# Mutating a minibinder against a fungal small secreted protein

The target is a small secreted protein from leotiomyceta.

Target sequence: MKFSVRAVAFCAALLQPVAANFDVYMVDVYDAIFKSHTRGWQIFEAQPGSCIDVQNAPVFWDSGDVSYKNGVRCKGSGCGYTPPADNIDQLEMNFSFLNGPVYHWTLYKDRGRTMVGLDGNTYGNCIVFPDGDYDCNSIFGGKEQHHGYRKFRCLTQFTADQINHGK

Starting binder: VIEELVRRMPPIDQLEFRALQRRLDFLQHFSDQTRKKGGNTEKIEKEMRKLMMIMMMMLMMVA

Co-folded model of the target and the binder:
Amino acid sequence: MKFSVRAVAFCAALLQPVAANFDVYMVDVYDAIFKSHTRGWQIFEAQPGSCIDVQNAPVFWDSGDVSYKNGVRCKGSGCGYTPPADNIDQLEMNFSFLNGPVYHWTLYKDRGRTMVGLDGNTYGNCIVFPDGDYDCNSIFGGKEQHHGYRKFRCLTQFTADQINHGK
Amino acid sequence: VIEELVRRMPPIDQLEFRALQRRLDFLQHFSDQTRKKGGNTEKIEKEMRKLMMIMMMMLMMVA
Repeated sequence: MKFSVRAVAFCAALLQPVAANFDVYMVDVYDAIFKSHTRGWQIFEAQPGSCIDVQNAPVFWDSGDVSYKNGVRCKGSGCGYTPPADNIDQLEMNFSFLNGPVYHWTLYKDRGRTMVGLDGNTYGNCIVFPDGDYDCNSIFGGKEQHHGYRKFRCLTQFTADQINHGK
Repeated sequence: VIEELVRRMPPIDQLEFRALQRRLDFLQHFSDQTRKKGGNTEKIEKEMRKLMMIMMMMLMMVA
């Protein structure tokens, strides 16, 4: 079977593929040395099972422009730790890797939060998926605390492992 | 070259090196944000230098 987006979709329909999901977390990164809070984002397959998993996962920083750098741009009154994720109007995610894949998707609330790529194609959809927050009070020997707030589950062929490791 | 040296480390040390990289990434981001706001980055940069020295020593042990 040669490469084809249509061929992949056809095979998926016939074989009942297991959907690969990832969860989108907004993360409050607290630094105990500088006593400061920095907003970032993490991607997991599901709620993290341990603080070791949280420590080992990359953080994608909150940014106003992700056209040329990794990060997440959030728009709407829901862009905060405690507001409902349903109030997030737009979420633009850029997960690119040197000499590797570029995963760039934008969620638009007014388009059902479909994952729209740079080519205009749809790669899945995300649903508001609260609960499953995490609290890690000692990361890097107590130098950081990470508090994660789950915002979305994205139903797509792409996995957390691909996003976190550039696969 | 750095990735080749990290692969020579015992698995426990590879994990520690990656954790230091993750913390250094945060400190770089924090330094950039502080600089944009006109703040003083000297304490952040001092902490970054401590991490870089530890990472350099780990690389030298396998070079």

All structures and outcomes here are computed predictions of interface quality, with no experiment behind them.

Round 1. The starting binder receives A19M, R23K and F30V. Its Ala19 rests on target Phe140, its Arg23 lies against the same ring and forms salt bridges with target Asp31 and Glu144, and its Phe30 touches target Phe34 and Ser36. Predicted binding, given these mutations, drops sharply. The variant has no reliable placement on the target, so there are no new contacts to read and no single mutation to blame. The starting design stays.

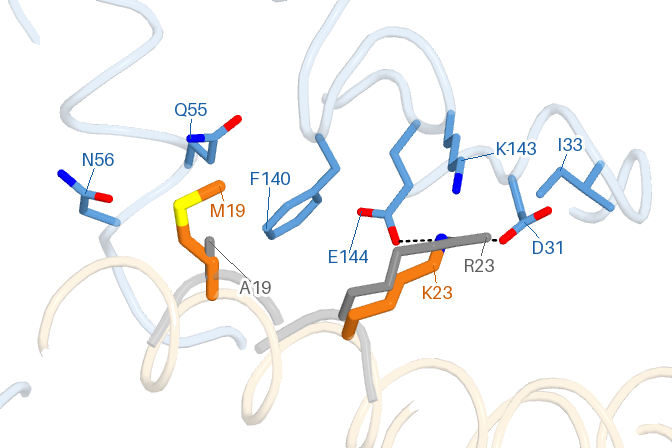
R23K and A19M near target Asp31, Phe140 and Glu144, with old side chains gray, new ones orange and target residues blue. These views use one predicted model apiece and draw its polar contacts as dashes; the description keeps to bonds found in a majority of the models.

Round 2. A19G and R22Q change two binder residues that touch target Phe140, with Arg22 also forming a salt bridge to target Glu144 and a hydrogen bond to His146. Under this variant, interaction is predicted to be favoured. Gly19 makes a backbone hydrogen bond with target Asn56, Gln22 lies against target Asn56 and Ala57, and binder Glu47 reaches target Phe34. The smaller pair may let the helix settle toward Asn56. Both mutations carry forward.

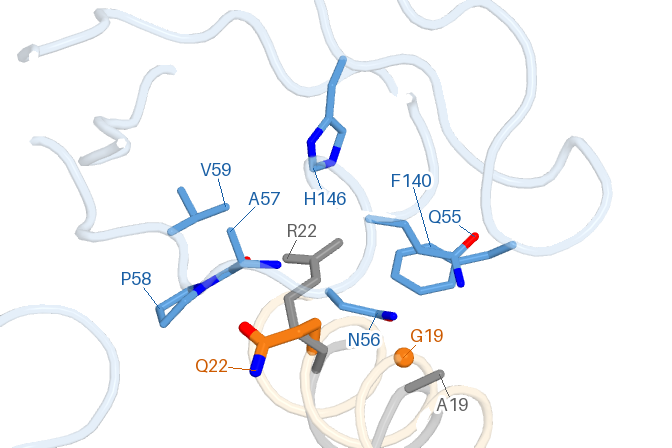
R22Q and A19G with target Asn56, Ala57, Phe140 and His146.

Round 3. F26R replaces a binder ring that sits against target Val29, Asp31 and Trp61. The prediction is a probable improvement. Arg26 lies along target Val59 and Trp61, forms a salt bridge with Glu144, and hydrogen-bonds to His146 and the backbone of Gln55 and Ala57. Arginine seems to suit this mixed surface, offering a nonpolar stem to the tryptophan and a charged tip to the acid and backbone oxygens. F26R is kept.

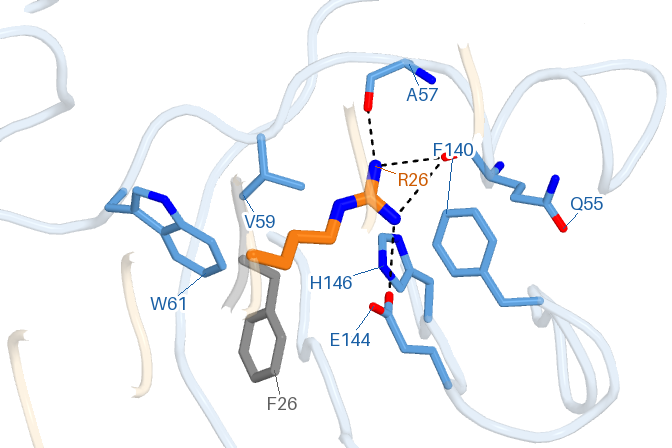
F26R among target Gln55, Ala57, Trp61 and Glu144.

Round 4. L15F and I44L alter binder Leu15, which grazes target Asn56, and binder Ile44, which rests on target Phe34. Predicted binding stays about level. Phe15 meets target Ile52 and Asn56, and Leu44 meets target Ile33 and Phe34, while binder Leu27 loses its contact with target Phe34. Extra nonpolar contact at these spots apparently adds little, and neither mutation is kept.

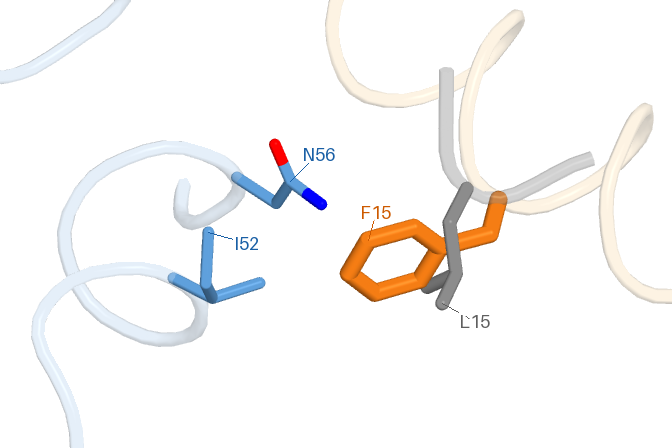
L15F beside target Ile52 and Asn56.

Round 5. R18A and R23I remove two binder arginines. Arg18 only brushes target Asn56, whereas Arg23 pairs with target Asp31 and Glu144 and leans on Phe140. Under this variant, interaction is expected to be strongly disfavoured, and no dependable bound arrangement emerges. Isoleucine cannot pair with the two acids, which makes R23I the likelier cause, though R18A may contribute. Both arginines stay.

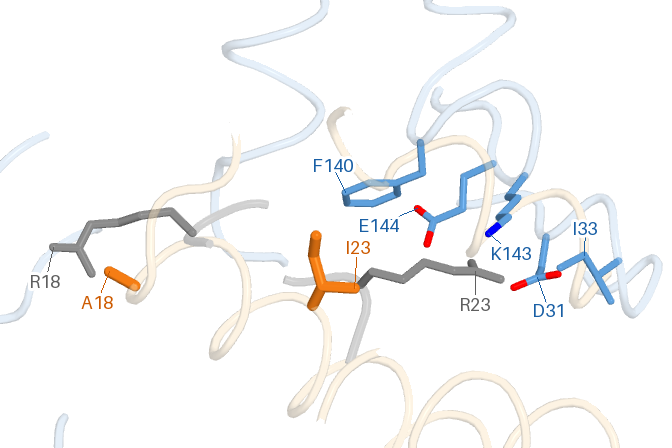
R23I and R18A laid onto the earlier design's pose, near target Asp31, Phe140 and Glu144.

Round 6. L15M puts a more flexible side chain where binder Leu15 grazes target Asn56. The computed result is a probable wash. Met15 only skims target Ile52 and Asn56, presumably burying too little surface to matter. The best design so far is unchanged.

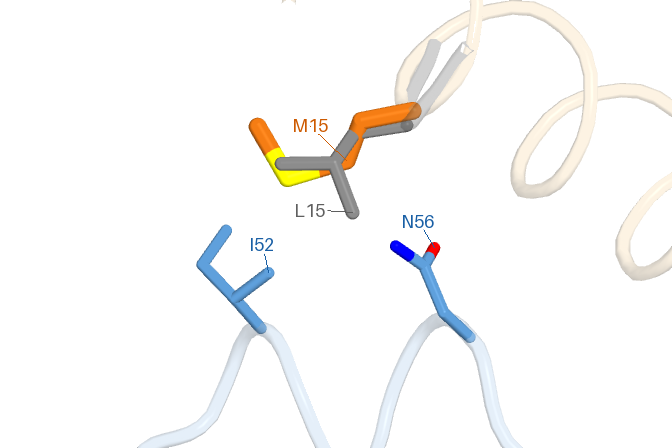
L15M beside target Ile52 and Asn56.

Round 7. N40D and R49E make the binder more negative at Asn40, in a loop, and Arg49, in the third helix, neither of which has a lasting target contact. Modelled binding stays roughly level. Binder Asp25 gains a hydrogen bond to target Trp61, but the new acids remain off the interface, which probably explains the lack of effect. Neither is kept.

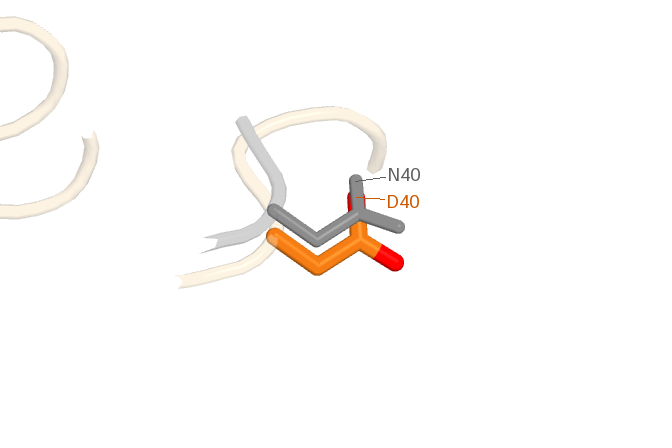
N40D, with no target residue close enough to draw.

Round 8. L15V, D25S and T34R all fall on the binder's second helix. Leu15 grazes target Asn56, Asp25 brushes target Val59 and Trp61, and Thr34 has no regular partner. Under this variant, interaction is predicted to be favoured. Val15 makes a backbone hydrogen bond with target Asn56, Ser25 sits free, and Arg34 lies against target Phe34 and hydrogen-bonds to its backbone. Binder Phe30 also gains target Thr38 and Trp61, while binder Leu27 and Ile44 ease off target Phe34. The helix may benefit from being held at two widely spaced points, although no mutation is isolated. All three carry forward.

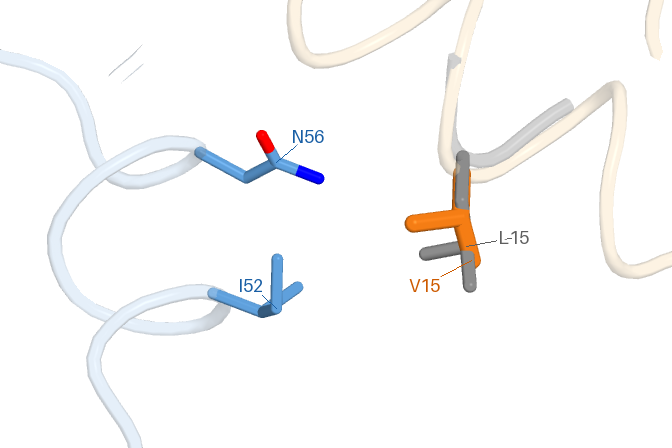
L15V beside target Ile52 and Asn56.

Round 9. Q22L and F30D replace binder Gln22, which lies on target Asn56, Ala57 and Pro58, and binder Phe30, which sits among target Asp31, Phe34, Thr38 and Trp61. The prediction is a probable impairment, and a large one. Leu22 keeps the same partners, but Asp30 trades all the ring's packing for a hydrogen bond to target Ser36, and binder Arg26 loses target Gln55 and Val59. F30D is the likelier cause, since it uncovers aromatic surface and brings a negative charge near target Asp31. Both are discarded.

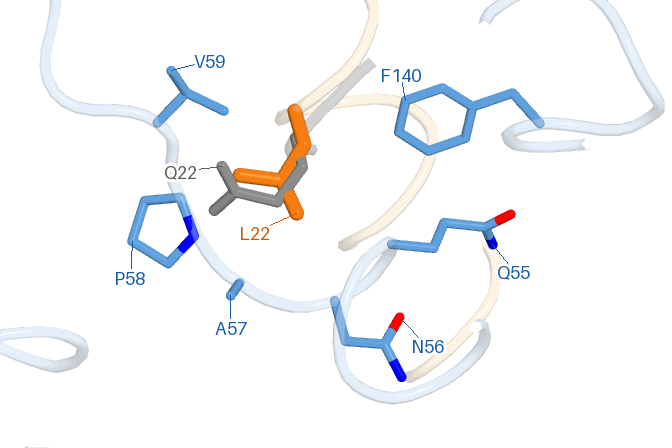
Q22L with target Asn56, Ala57 and Pro58.

Round 10. P10S changes a binder loop proline that has no lasting target contact. Predicted binding, given P10S, stays about level. Ser10 is likewise unengaged, though binder Gly19 shows its backbone hydrogen bond to target Asn56 again. The interface seems not to depend on this proline's stiffness. The mutation is not kept.

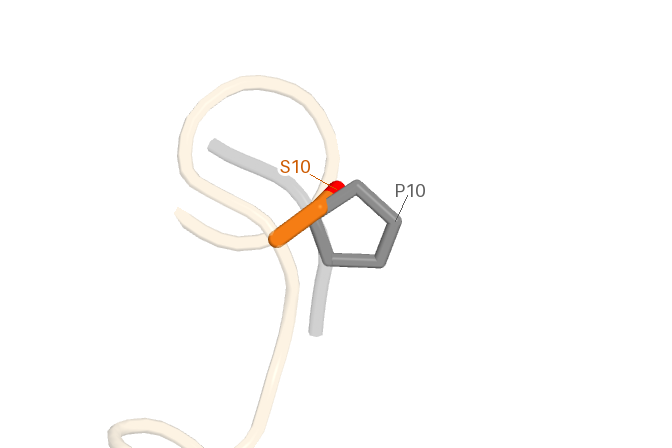
P10S, with no target residue close enough to draw.

Round 11. K50R alters binder Lys50, in the third helix, whose positive charge sits near that of target Lys143. Under this variant, interaction is expected to be essentially unaffected. Arg50 keeps the charge but has no consistent target neighbour, suggesting that any repulsion relieved is minor. Lys50 stays.

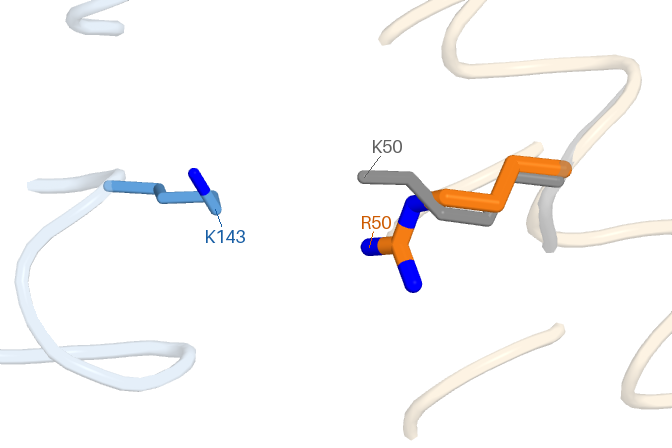
K50R near target Lys143.

Round 12. V15Q and R23Y replace binder Val15, with its backbone hydrogen bond to target Asn56, and binder Arg23, which bridges target Asp31 and Glu144 beside Phe140. A severe impairment is the probable result in the model. Gln15 keeps the backbone bond and adds target Ile52. Tyr23 rests on target Phe140 and Lys143, but both salt bridges are gone, and binder Phe30 slips off target Phe34 and Thr38. Packing at position 23 apparently cannot stand in for charge pairing, though V15Q is not tested alone. Neither is kept.

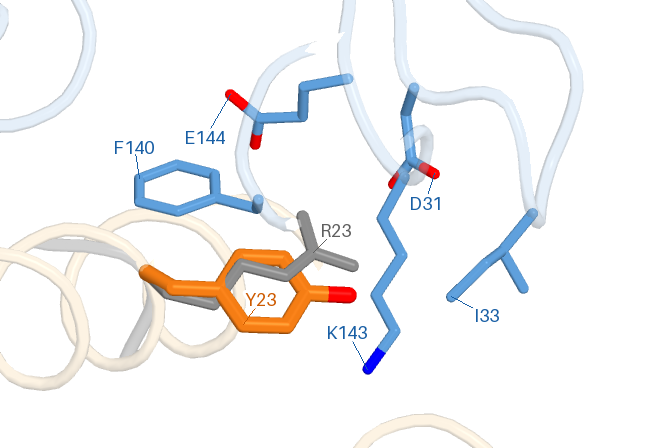
R23Y with target Asp31, Phe140, Lys143 and Glu144.

Round 13. R26Y replaces the binder arginine that pairs with target Glu144, lies along Val59 and Trp61, and bonds to the backbone of Gln55 and Ala57. Predicted binding, given R26Y, drops steeply, and the binder finds no trustworthy position. Losing the charged tip probably matters. Yet the earlier designs dock with phenylalanine here, so tyrosine's hydroxyl or the mutations adopted since may also play a part. Arg26 stays.

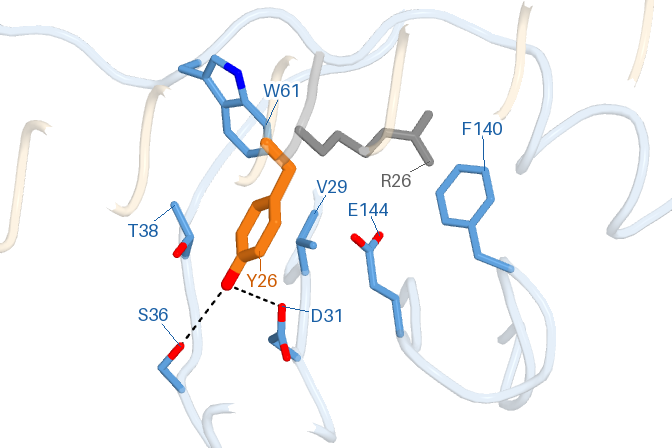
R26Y with target Val29, Asp31, Trp61 and Glu144.

Round 14. Q22S and L27V shorten binder Gln22, which covers target Asn56, Ala57 and Pro58, and binder Leu27, which just reaches target Asp31. Under this variant, interaction is predicted to be heavily disfavoured. Ser22 touches only target Asn56, hydrogen-bonding to its backbone. Val27 meets target Phe34, but binder Arg34 stops packing against that ring and binder Phe30 loses target Thr38. Serine may be too short to cover its patch, though either mutation could cause the wider shifts. Both are discarded.

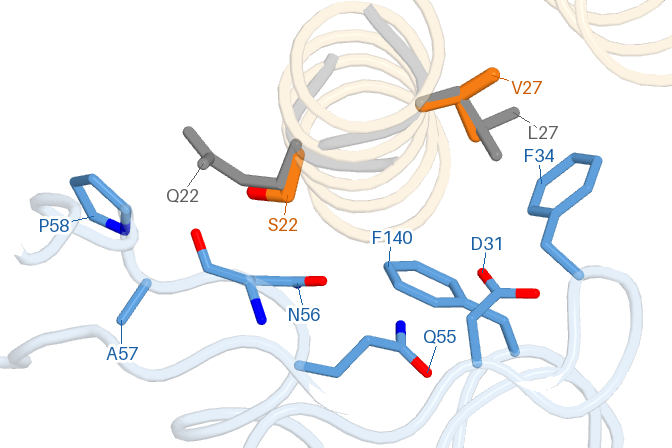
Q22S and L27V with target Asp31, Phe34, Asn56 and Pro58.

Round 15. H29S removes a binder ring that rests on target Trp61. The computed result is a probable impairment, by a wide margin. Ser29 still touches the tryptophan and adds a hydrogen bond to it, but binder Phe30 loses target Phe34 and Thr38, and binder Gln22 loses target Pro58. The histidine's bulk may set how the helix sits, a role that the new bond does not fill. His29 stays.

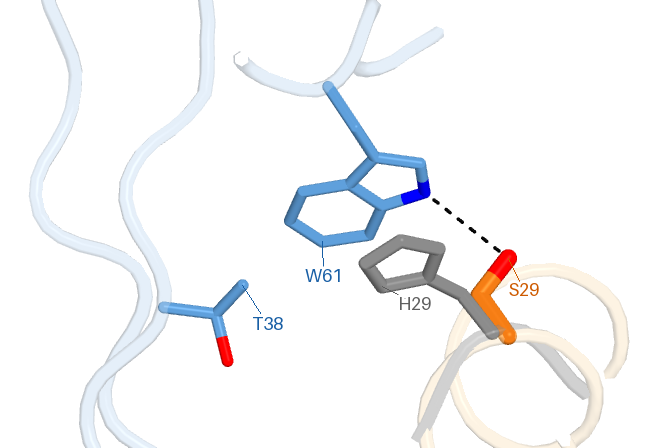
H29S beside target Thr38 and Trp61.

Round 16. Q22M and Q33V replace two binder glutamines: Gln22 on target Asn56, Ala57 and Pro58, and Gln33, which skims target Phe34 and Thr38. Predicted binding, given the pair, rises. Met22 covers the same patch, and Val33 settles against target Phe34. Binder Arg18 now lies against target Asn56 and hydrogen-bonds to the backbone of Asn56 and Asn164, while binder Arg26 gives up its bond to target Ala57. Nonpolar side chains plausibly suit the target's proline and phenylalanine rings, but the credit cannot be divided. Both carry forward.

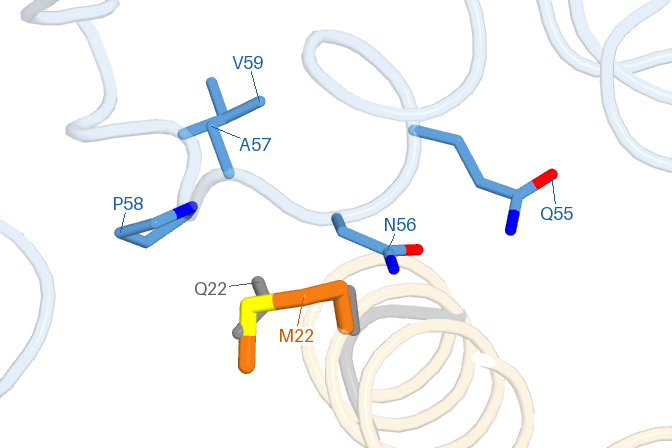
Q22M with target Asn56, Ala57 and Pro58.

Round 17. L20I, M22F and I44A come together. Binder Leu20 grazes target Phe140, Met22 covers target Asn56, Ala57 and Pro58, and Ile44 brushes target Ile33 and Phe34. Under this variant, interaction is expected to be strongly disfavoured. Ile20 remains marginal, Ala44 touches target Phe34, and Phe22 keeps its patch and adds target Phe97. However, binder Arg18 loses its hold on target Asn56 and Asn164. The rigid ring may displace that arginine, although the other mutations cannot be excluded. None is kept.

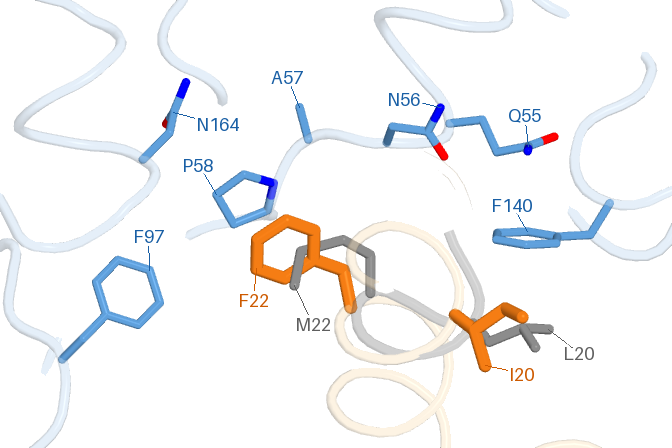
M22F and L20I with target Asn56, Phe97, Phe140 and Asn164.

The best design overall comes from round 16 and carries L15V, A19G, R22M, D25S, F26R, Q33V and T34R. Its interface is confidently modelled and predicted to be far better than the starting one.

Final binder: VIEELVRRMPPIDQVEFRGLQMRLSRLQHFSDVRRKKGGNTEKIEKEMRKLMMIMMMMLMMVA

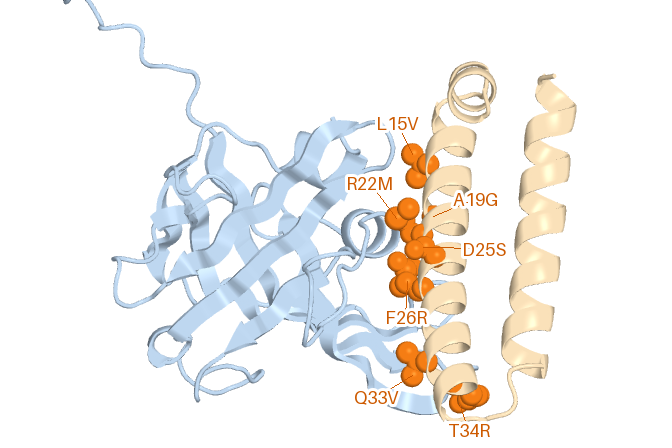
The whole final complex, with the target pale blue, the binder pale orange and side chains that differ from the start as orange spheres.

The predictions favour a binder that meets this target mainly through one helix, with arginines at positions 23 and 26. Arg23 pairs with target Asp31 and Glu144, while Arg26 shares Glu144 and lies along target Val59 and Trp61. Next they favour rings, with binder His29 on target Trp61 and binder Phe30 among target Phe34, Thr38 and Trp61. Binder Val33 and Arg34, each adopted alongside other mutations, supply packing and a backbone hydrogen bond at target Phe34, and Glu47 from the third helix pairs with target Lys143. Around target Asn56, the favoured binder combination is backbone bonding from Val15 and Gly19, a hydrogen-bonding Arg18 and a long, flexible Met22.

The clearest changes to avoid are tyrosine at binder position 26 and serine at 29, each of which alone sharply lowers predicted binding. Every variant that replaces Arg23 or Phe30 also fares much worse, as do those with serine, leucine or phenylalanine at 22, though all of these include other mutations. The predictions show no gain from bulkier residues at 15 or from the changes tried at 10, 40, 49 and 50.